How does a binder hold on to a surface that mixes acidic side chains, exposed hydrophobic groups and open backbone? That was the problem posed by this helix-and-strand site on a DUF503 domain-containing protein from Bacillota. Nothing was measured: every structure and outcome here came from computational prediction.

The target sequence was: MFAGICRLGLILPEGNSLKEKRNIVKSIIERLRHRFNISIAEVERHDALRRAGIGFAVVSNEKSHLEKLIHSVVNHIELDGRVEIEFIEQEIL

The starting binder was a nanobody, numbered sequentially along its chain: QVQLQESGGGLVQAGGSLRLSCAVSGITVSSANMYWYRQAPGKQRELVAIILRSGLTLYADSAKGRFTISRDNTKNTVYLQMDNLKPEDTAVYYCNAKRDFVNYWGQGTQVTVSS

Modelled complex:
Amino acid sequence: MFAGICRLGLILPEGNSLKEKRNIVKSIIERLRHRFNISIAEVERHDALRRAGIGFAVVSNEKSHLEKLIHSVVNHIELDGRVEIEFIEQEIL
Amino acid sequence: QVQLQESGGGLVQAGGSLRLSCAVSGITVSSANMYWYRQAPGKQRELVAIILRSGLTLYADSAKGRFTISRDNTKNTVYLQMDNLKPEDTAVYYCNAKRDFVNYWGQGTQVTVSS
């Protein structure tokens, strides 16, 4: 049994209010949770308007499941198009 | 102006290998997230491989273990090494750069894998 965790750093375009940023980030999290049925939350803020952090976790019998999931999440974020990926950090526990 | 030019496609027998190149001008490849997509006739475009600005690589399940994305910062070029090719890999392959919320696309290169 393996547990995987992932932290995504996201960049938002200029010109958003704090309310607009929060709505975008919340919308992304809700869509990912629904699409992938994962434990997911906002985990940190680097810049009040332009950066967000998202964390999610998965349990699997396969070590490769986390990487496949991260690839699918990235594809979903790119299709959505509202944010840009800054970094991805992953860990198998 | 930012330009992406793919090359290295062609006809190859199943089990063979090809190396695709994406030559980039106008931006530094290390300053952008770089992607390889492919699209077969009558199918949706598929994200195949990713190399982030950080150097982190990720692959679609269909490509994992057979394809390798890399970049050469001195040549400002991104590569997709494709090994153990299968007929289902037949598609037009596109290089994509994303920087500052702008997507830049190449014209694509055809890969045809015969059985």

Its CDR2 and neighbouring framework lay against the target helix around H71 and the strand at I85 and I88, while CDR1 and CDR3 met target E78 and the stretch from V83 to I85. Each candidate was compared with the parent, the best design up to that point.

The first candidate, L58Y, replaced a CDR2 leucine resting on target E67 and I70. It ranked far lower. The tyrosine lay against target I88 instead, and binder I50 lost the helix, suggesting that the ring did not fit the leucine's space.

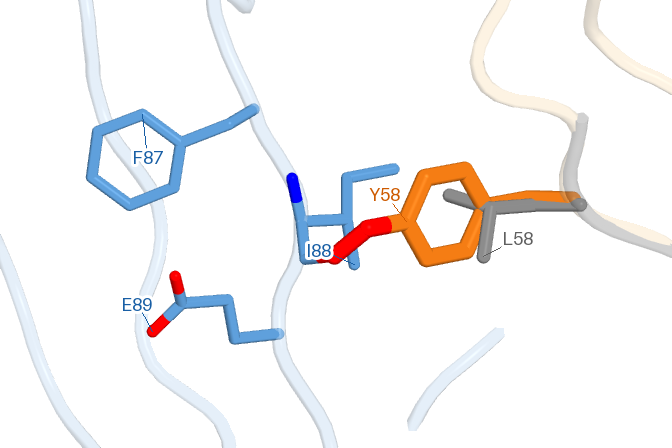
L58Y is shown with the old binder laid onto the new pose, the old side chain gray, the new one orange, and target F87, I88 and E89 blue. Each close-up shows one of several predicted models, with close polar atoms joined by dashes; the text goes by what most predictions agree on, which may be fewer bonds.

In CDR3, K98R changed a lysine that paired with target E78 and hydrogen-bonded to the V83 backbone. The modelled interface improved, and this became the parent. Arginine kept both links and also reached target E84 and the G81 backbone, probably because its guanidinium group can donate hydrogen bonds in several directions.

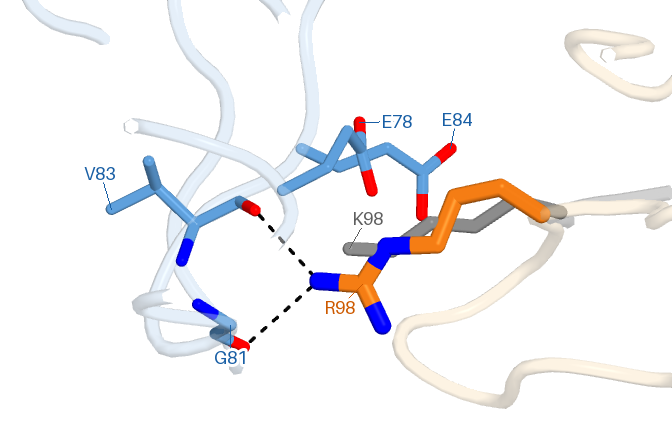
K98R is shown with target E78, G81, V83 and E84.

Next door, R99L replaced an arginine that only grazed target E84. Predicted binding was essentially unchanged, and the parent stayed. Leucine was just as peripheral, so there was apparently little to gain or lose.

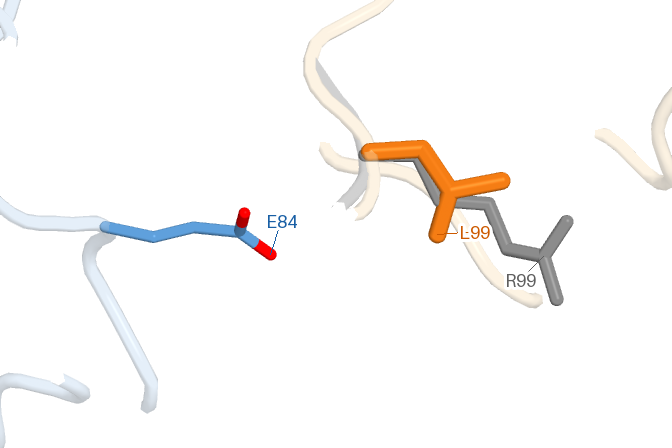
R99L appears beside target E84.

Y59V altered a CDR2 tyrosine in faint contact with target E67 and H71. The modelled interface deteriorated sharply. Valine still brushed H71, while binder R53 lost its hydrogen bond to the target I85 backbone. The tyrosine's own contacts hardly explained this; it may have supported the shape of CDR2.

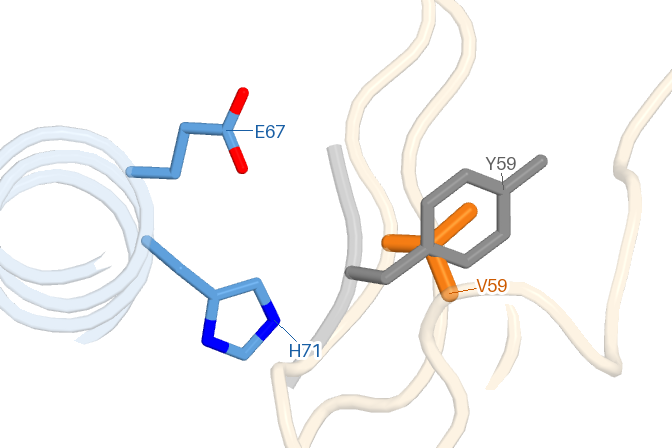
Y59V is drawn with target E67 and H71.

I50M/L52F changed two CDR2 residues, the first lying on target H71 and V74, the second on I85 and I88. The pair ranked much lower. Methionine kept only V74, phenylalanine kept both partners, and packing on target E67 was lost. Crowding was plausible, but neither mutation could be blamed alone.

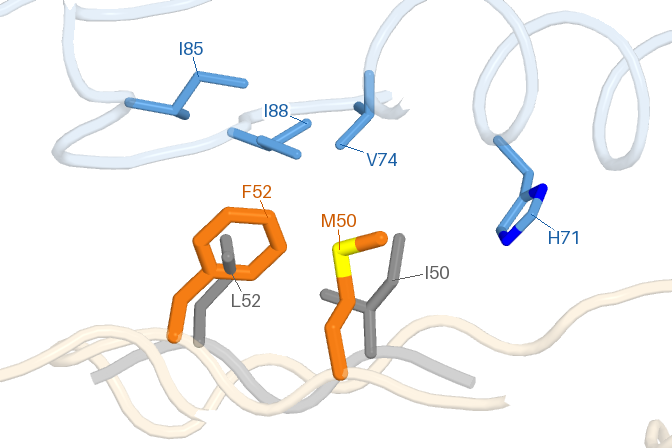
I50M/L52F is shown with target H71, V74, I85 and I88.

In CDR1, Y35R replaced a tyrosine that leaned on target E78 and hydrogen-bonded to it. Predicted binding was greatly reduced. Arginine formed a salt bridge with E78, but binder I50 lost the helix and R53 its backbone bond. Matching the charge apparently came at the expense of the surrounding fit.

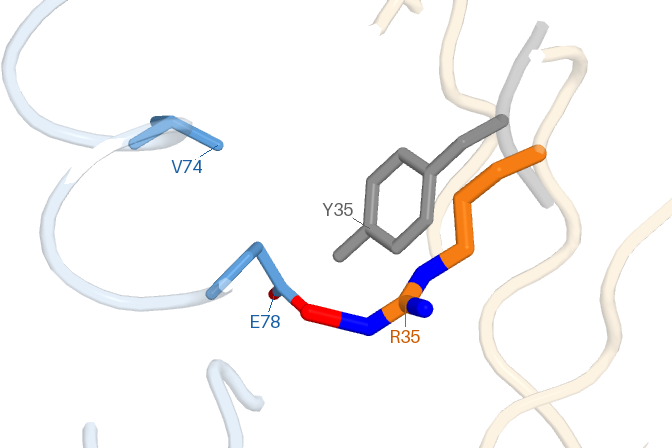
Y35R appears with target V74 and E78.

R98L removed the arginine linking target E78, E84 and the G81 and V83 backbone. This candidate ranked far below the parent and could not be placed reliably on the target. A hydrocarbon side chain offers neither charge nor hydrogen bonds, which likely left this polar spot unsatisfied.

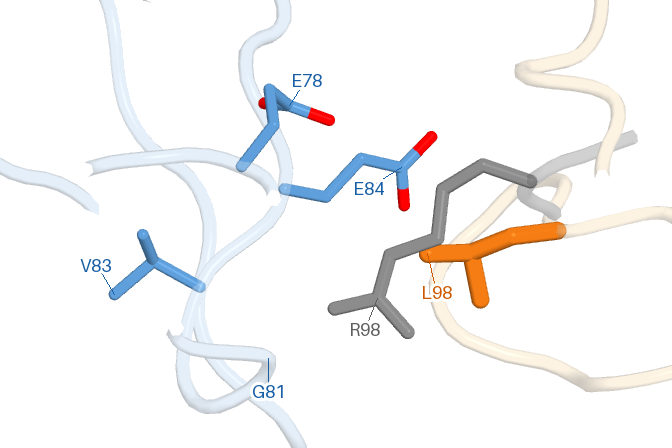
R98L is drawn with target E78, G81, V83 and E84.

L52K put lysine where leucine had covered target I85 and I88. Predicted binding fell steeply, and no dependable binding geometry emerged. The likely cost was burying a charge against hydrophobic side chains.

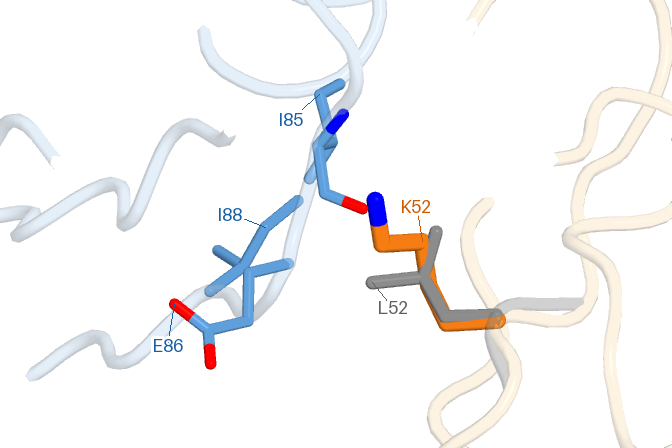
L52K is laid onto the earlier design's pose, beside target I85, E86 and I88.

Y59K returned to the tyrosine at the fringe of target E67 and H71. It ranked lower. Lysine stayed equally marginal, but framework K64 lost its salt bridge to target E67, and A60 its backbone hydrogen bond to target H71. Again, the tyrosine seemed to act by positioning its neighbours.

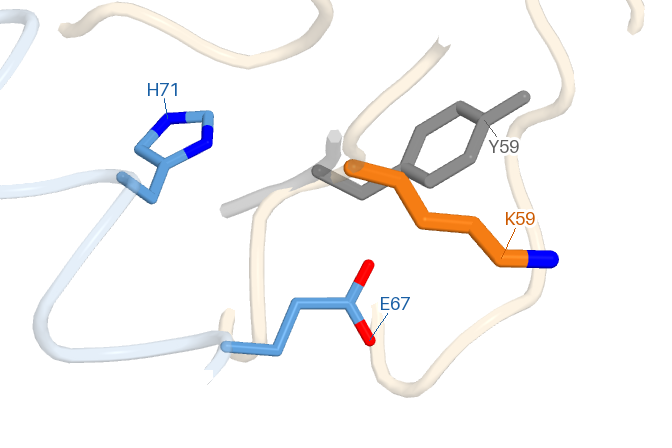
Y59K is shown with target E67 and H71.

L56Y exchanged a CDR2 leucine that sat against target I88. Predicted binding improved, and the mutation joined K98R in the parent. Tyrosine kept I88 and added a hydrogen bond to target Q90, while binder L52 gained target F87. A ring for packing with a hydroxyl at its tip probably suited this boundary between hydrophobic and polar surface, outweighing some contacts lost along the helix.

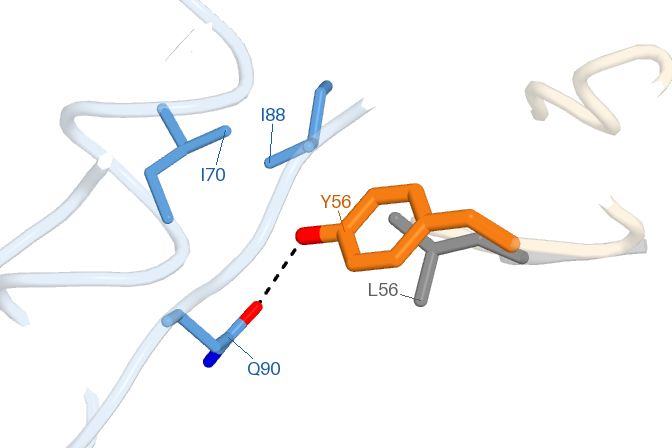
L56Y appears with target I70, I88 and Q90.

L52W/L58K replaced two leucines, the first now touching target I85, F87 and I88, the second E67, I70 and H71. The candidate ranked far lower, with no trustworthy pose. Bulk at one position or charge at the other could have been responsible.

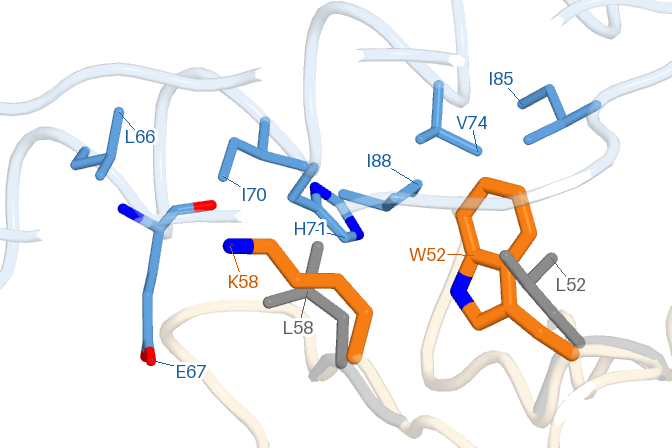
L52W/L58K is laid onto the earlier design's pose, near target E67, I70, H71, V74, I85 and I88.

R98S shortened the side chain that engaged target E78, G81, V83 and E84. The modelled interface deteriorated. Serine scarcely reached E78 and E84, and the salt bridge and backbone bonds were gone. Polarity without length and charge seemed insufficient here.

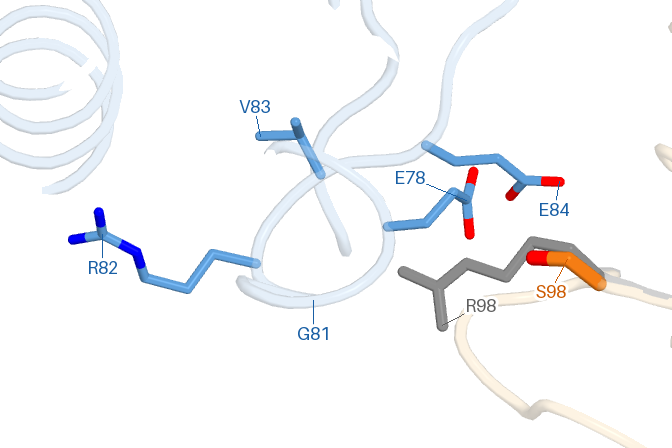
R98S is drawn with target E78 and G81 through E84.

L58I swapped the leucine on target E67, I70 and H71 for its isomer. Predicted binding was much reduced. Isoleucine settled on target H71 and V74, and framework L47 lost its hold on target H71 and N75. Branching closer to the backbone may have shifted how the nanobody sat on the helix.

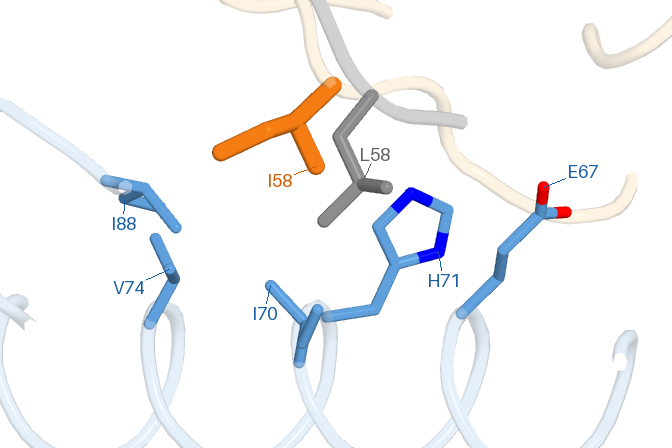
L58I is shown with target E67, I70, H71, V74 and I88.

Y59L/D100Y changed the tyrosine that skimmed target H71 and a CDR3 aspartate whose backbone bonded to target E84. The combination ranked far lower, and its placement was too uncertain to read contacts from. The earlier results at binder position 59 made Y59L a suspect, but D100Y was never tested alone.

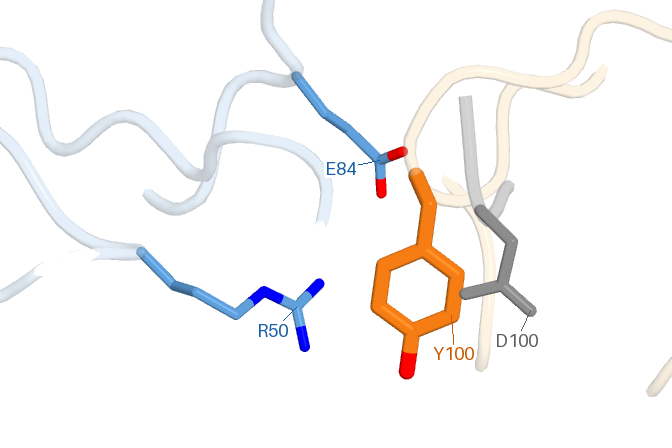
D100Y is laid onto the earlier design's pose, beside target R50 and E84.

N33S/L52E altered a CDR1 asparagine bonded to the target I85 backbone, along with the leucine over I85, F87 and I88. Predicted binding dropped heavily, and no convincing complex was found. As with L52K, charge on a hydrophobic patch was a likely cause, though shortening the asparagine may have contributed.

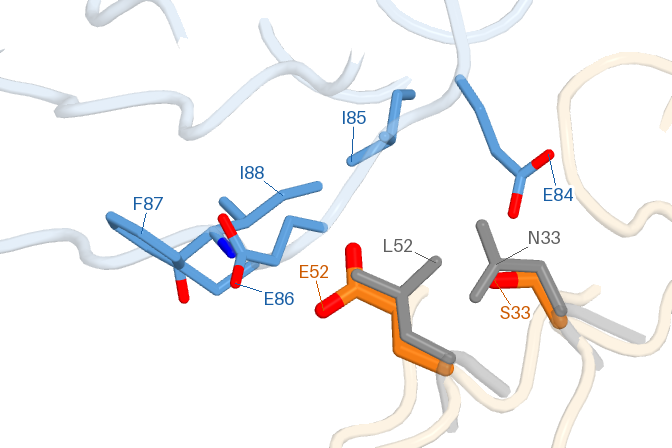
N33S/L52E is laid onto the earlier design's pose, with target E84 through I88.

R53L/F101L replaced a CDR2 arginine paired with target E84 and a CDR3 phenylalanine spread over target I11, L12, P13, V83 and E84. It ranked about level with the parent and was not kept. L53 made no lasting contact, and L101 gave up I11 and L12 while keeping the rest, including its backbone bond to E84. The lost contacts perhaps mattered little, unless the mutations offset each other.

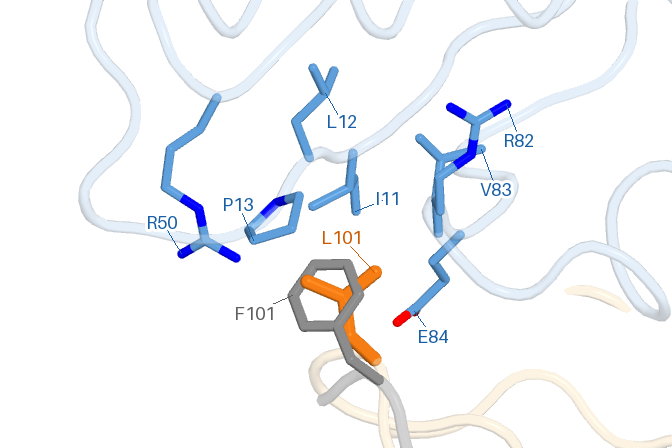
F101L appears with target I11, L12, P13, V83 and E84.

In CDR2, I50V/S54N changed an isoleucine resting on target V74 and a serine just within reach of E86. The candidate ranked higher, and both mutations entered the parent. V50 only brushed V74, and N54 lightly touched E86 and F87. Elsewhere, binder L58 gained target V74, K64 regained packing on target E67, and R98 added a salt bridge to target E84. The interface may have settled more comfortably, though the credit could not be divided.

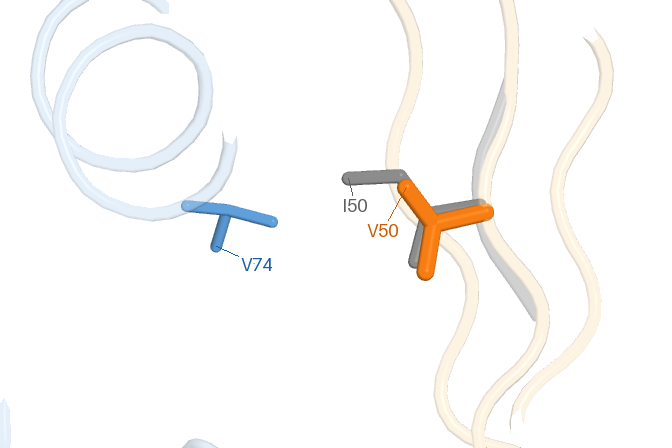
I50V is drawn beside target V74.

L58I was then tried in this parent, where the leucine touched target E67, I70, H71 and V74. Predicted binding was reduced. Isoleucine traded E67 for target I88, and binder K64 stopped packing on E67. Leucine's shape again seemed the better match to the helix.

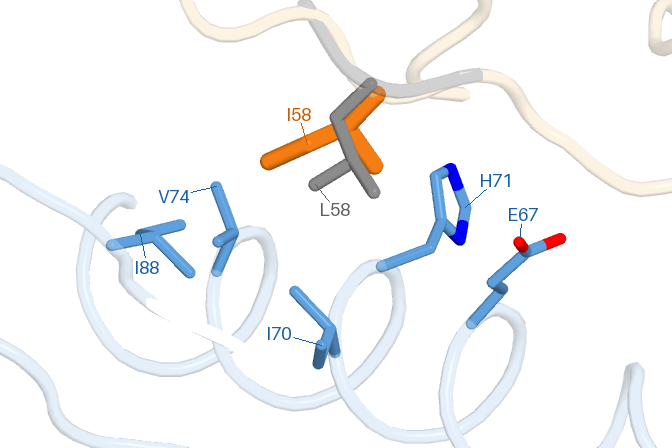
L58I appears with target E67, I70, H71, V74 and I88.

Y35G/R99S removed the tyrosine bonded to target E78 and the arginine at the edge of E84. The modelled interface deteriorated badly. Glycine held no stable contact, while serine remained peripheral. Given the earlier single mutations, losing the tyrosine was the likelier cause, although this pair did not isolate it.

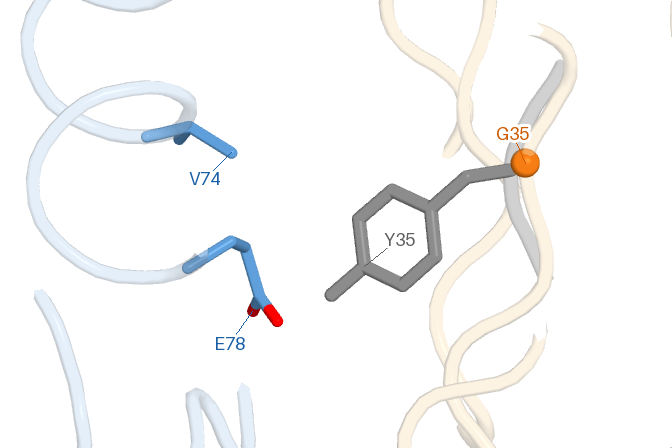
Y35G is shown with target V74 and E78.

The best design overall carried I50V/S54N/L56Y/K98R and ranked far higher than the start, with a confidently predicted interface.

Its sequence was: QVQLQESGGGLVQAGGSLRLSCAVSGITVSSANMYWYRQAPGKQRELVAVILRNGYTLYADSAKGRFTISRDNTKNTVYLQMDNLKPEDTAVYYCNARRDFVNYWGQGTQVTVSS

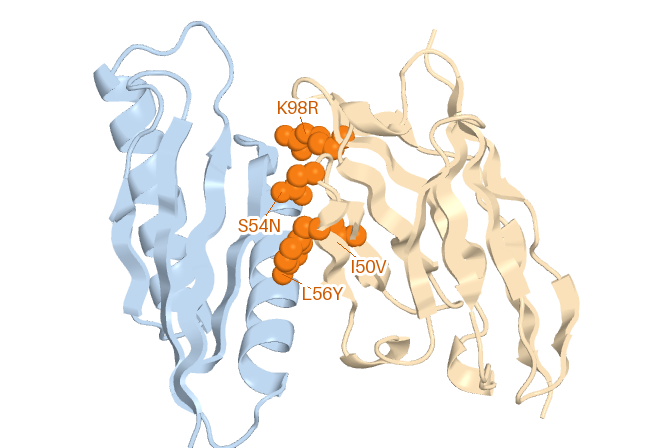
The final complex is shown with the target pale blue, the binder pale orange and the side chains that differ from the start as orange spheres.

So what did this target want from a binder? At the acidic patch, the predictions favored arginine at binder position 98, bridging target E78, E84 and the nearby backbone, with tyrosine at 35 also engaging E78. On the hydrophobic surface, they favored leucines at binder positions 52 and 58, and a tyrosine at 56 that covered target I88 while reaching Q90. Binder V50 and N54 were favored as a pair, and Y59 was worth keeping despite its slight contact. Binder position 99 tolerated leucine, as did 53 and 101 together. The things to avoid, by these predictions, were charge at 52, a ring or different branching at 58, a shorter uncharged side chain at 98, and loss of the tyrosine at 35 or 59.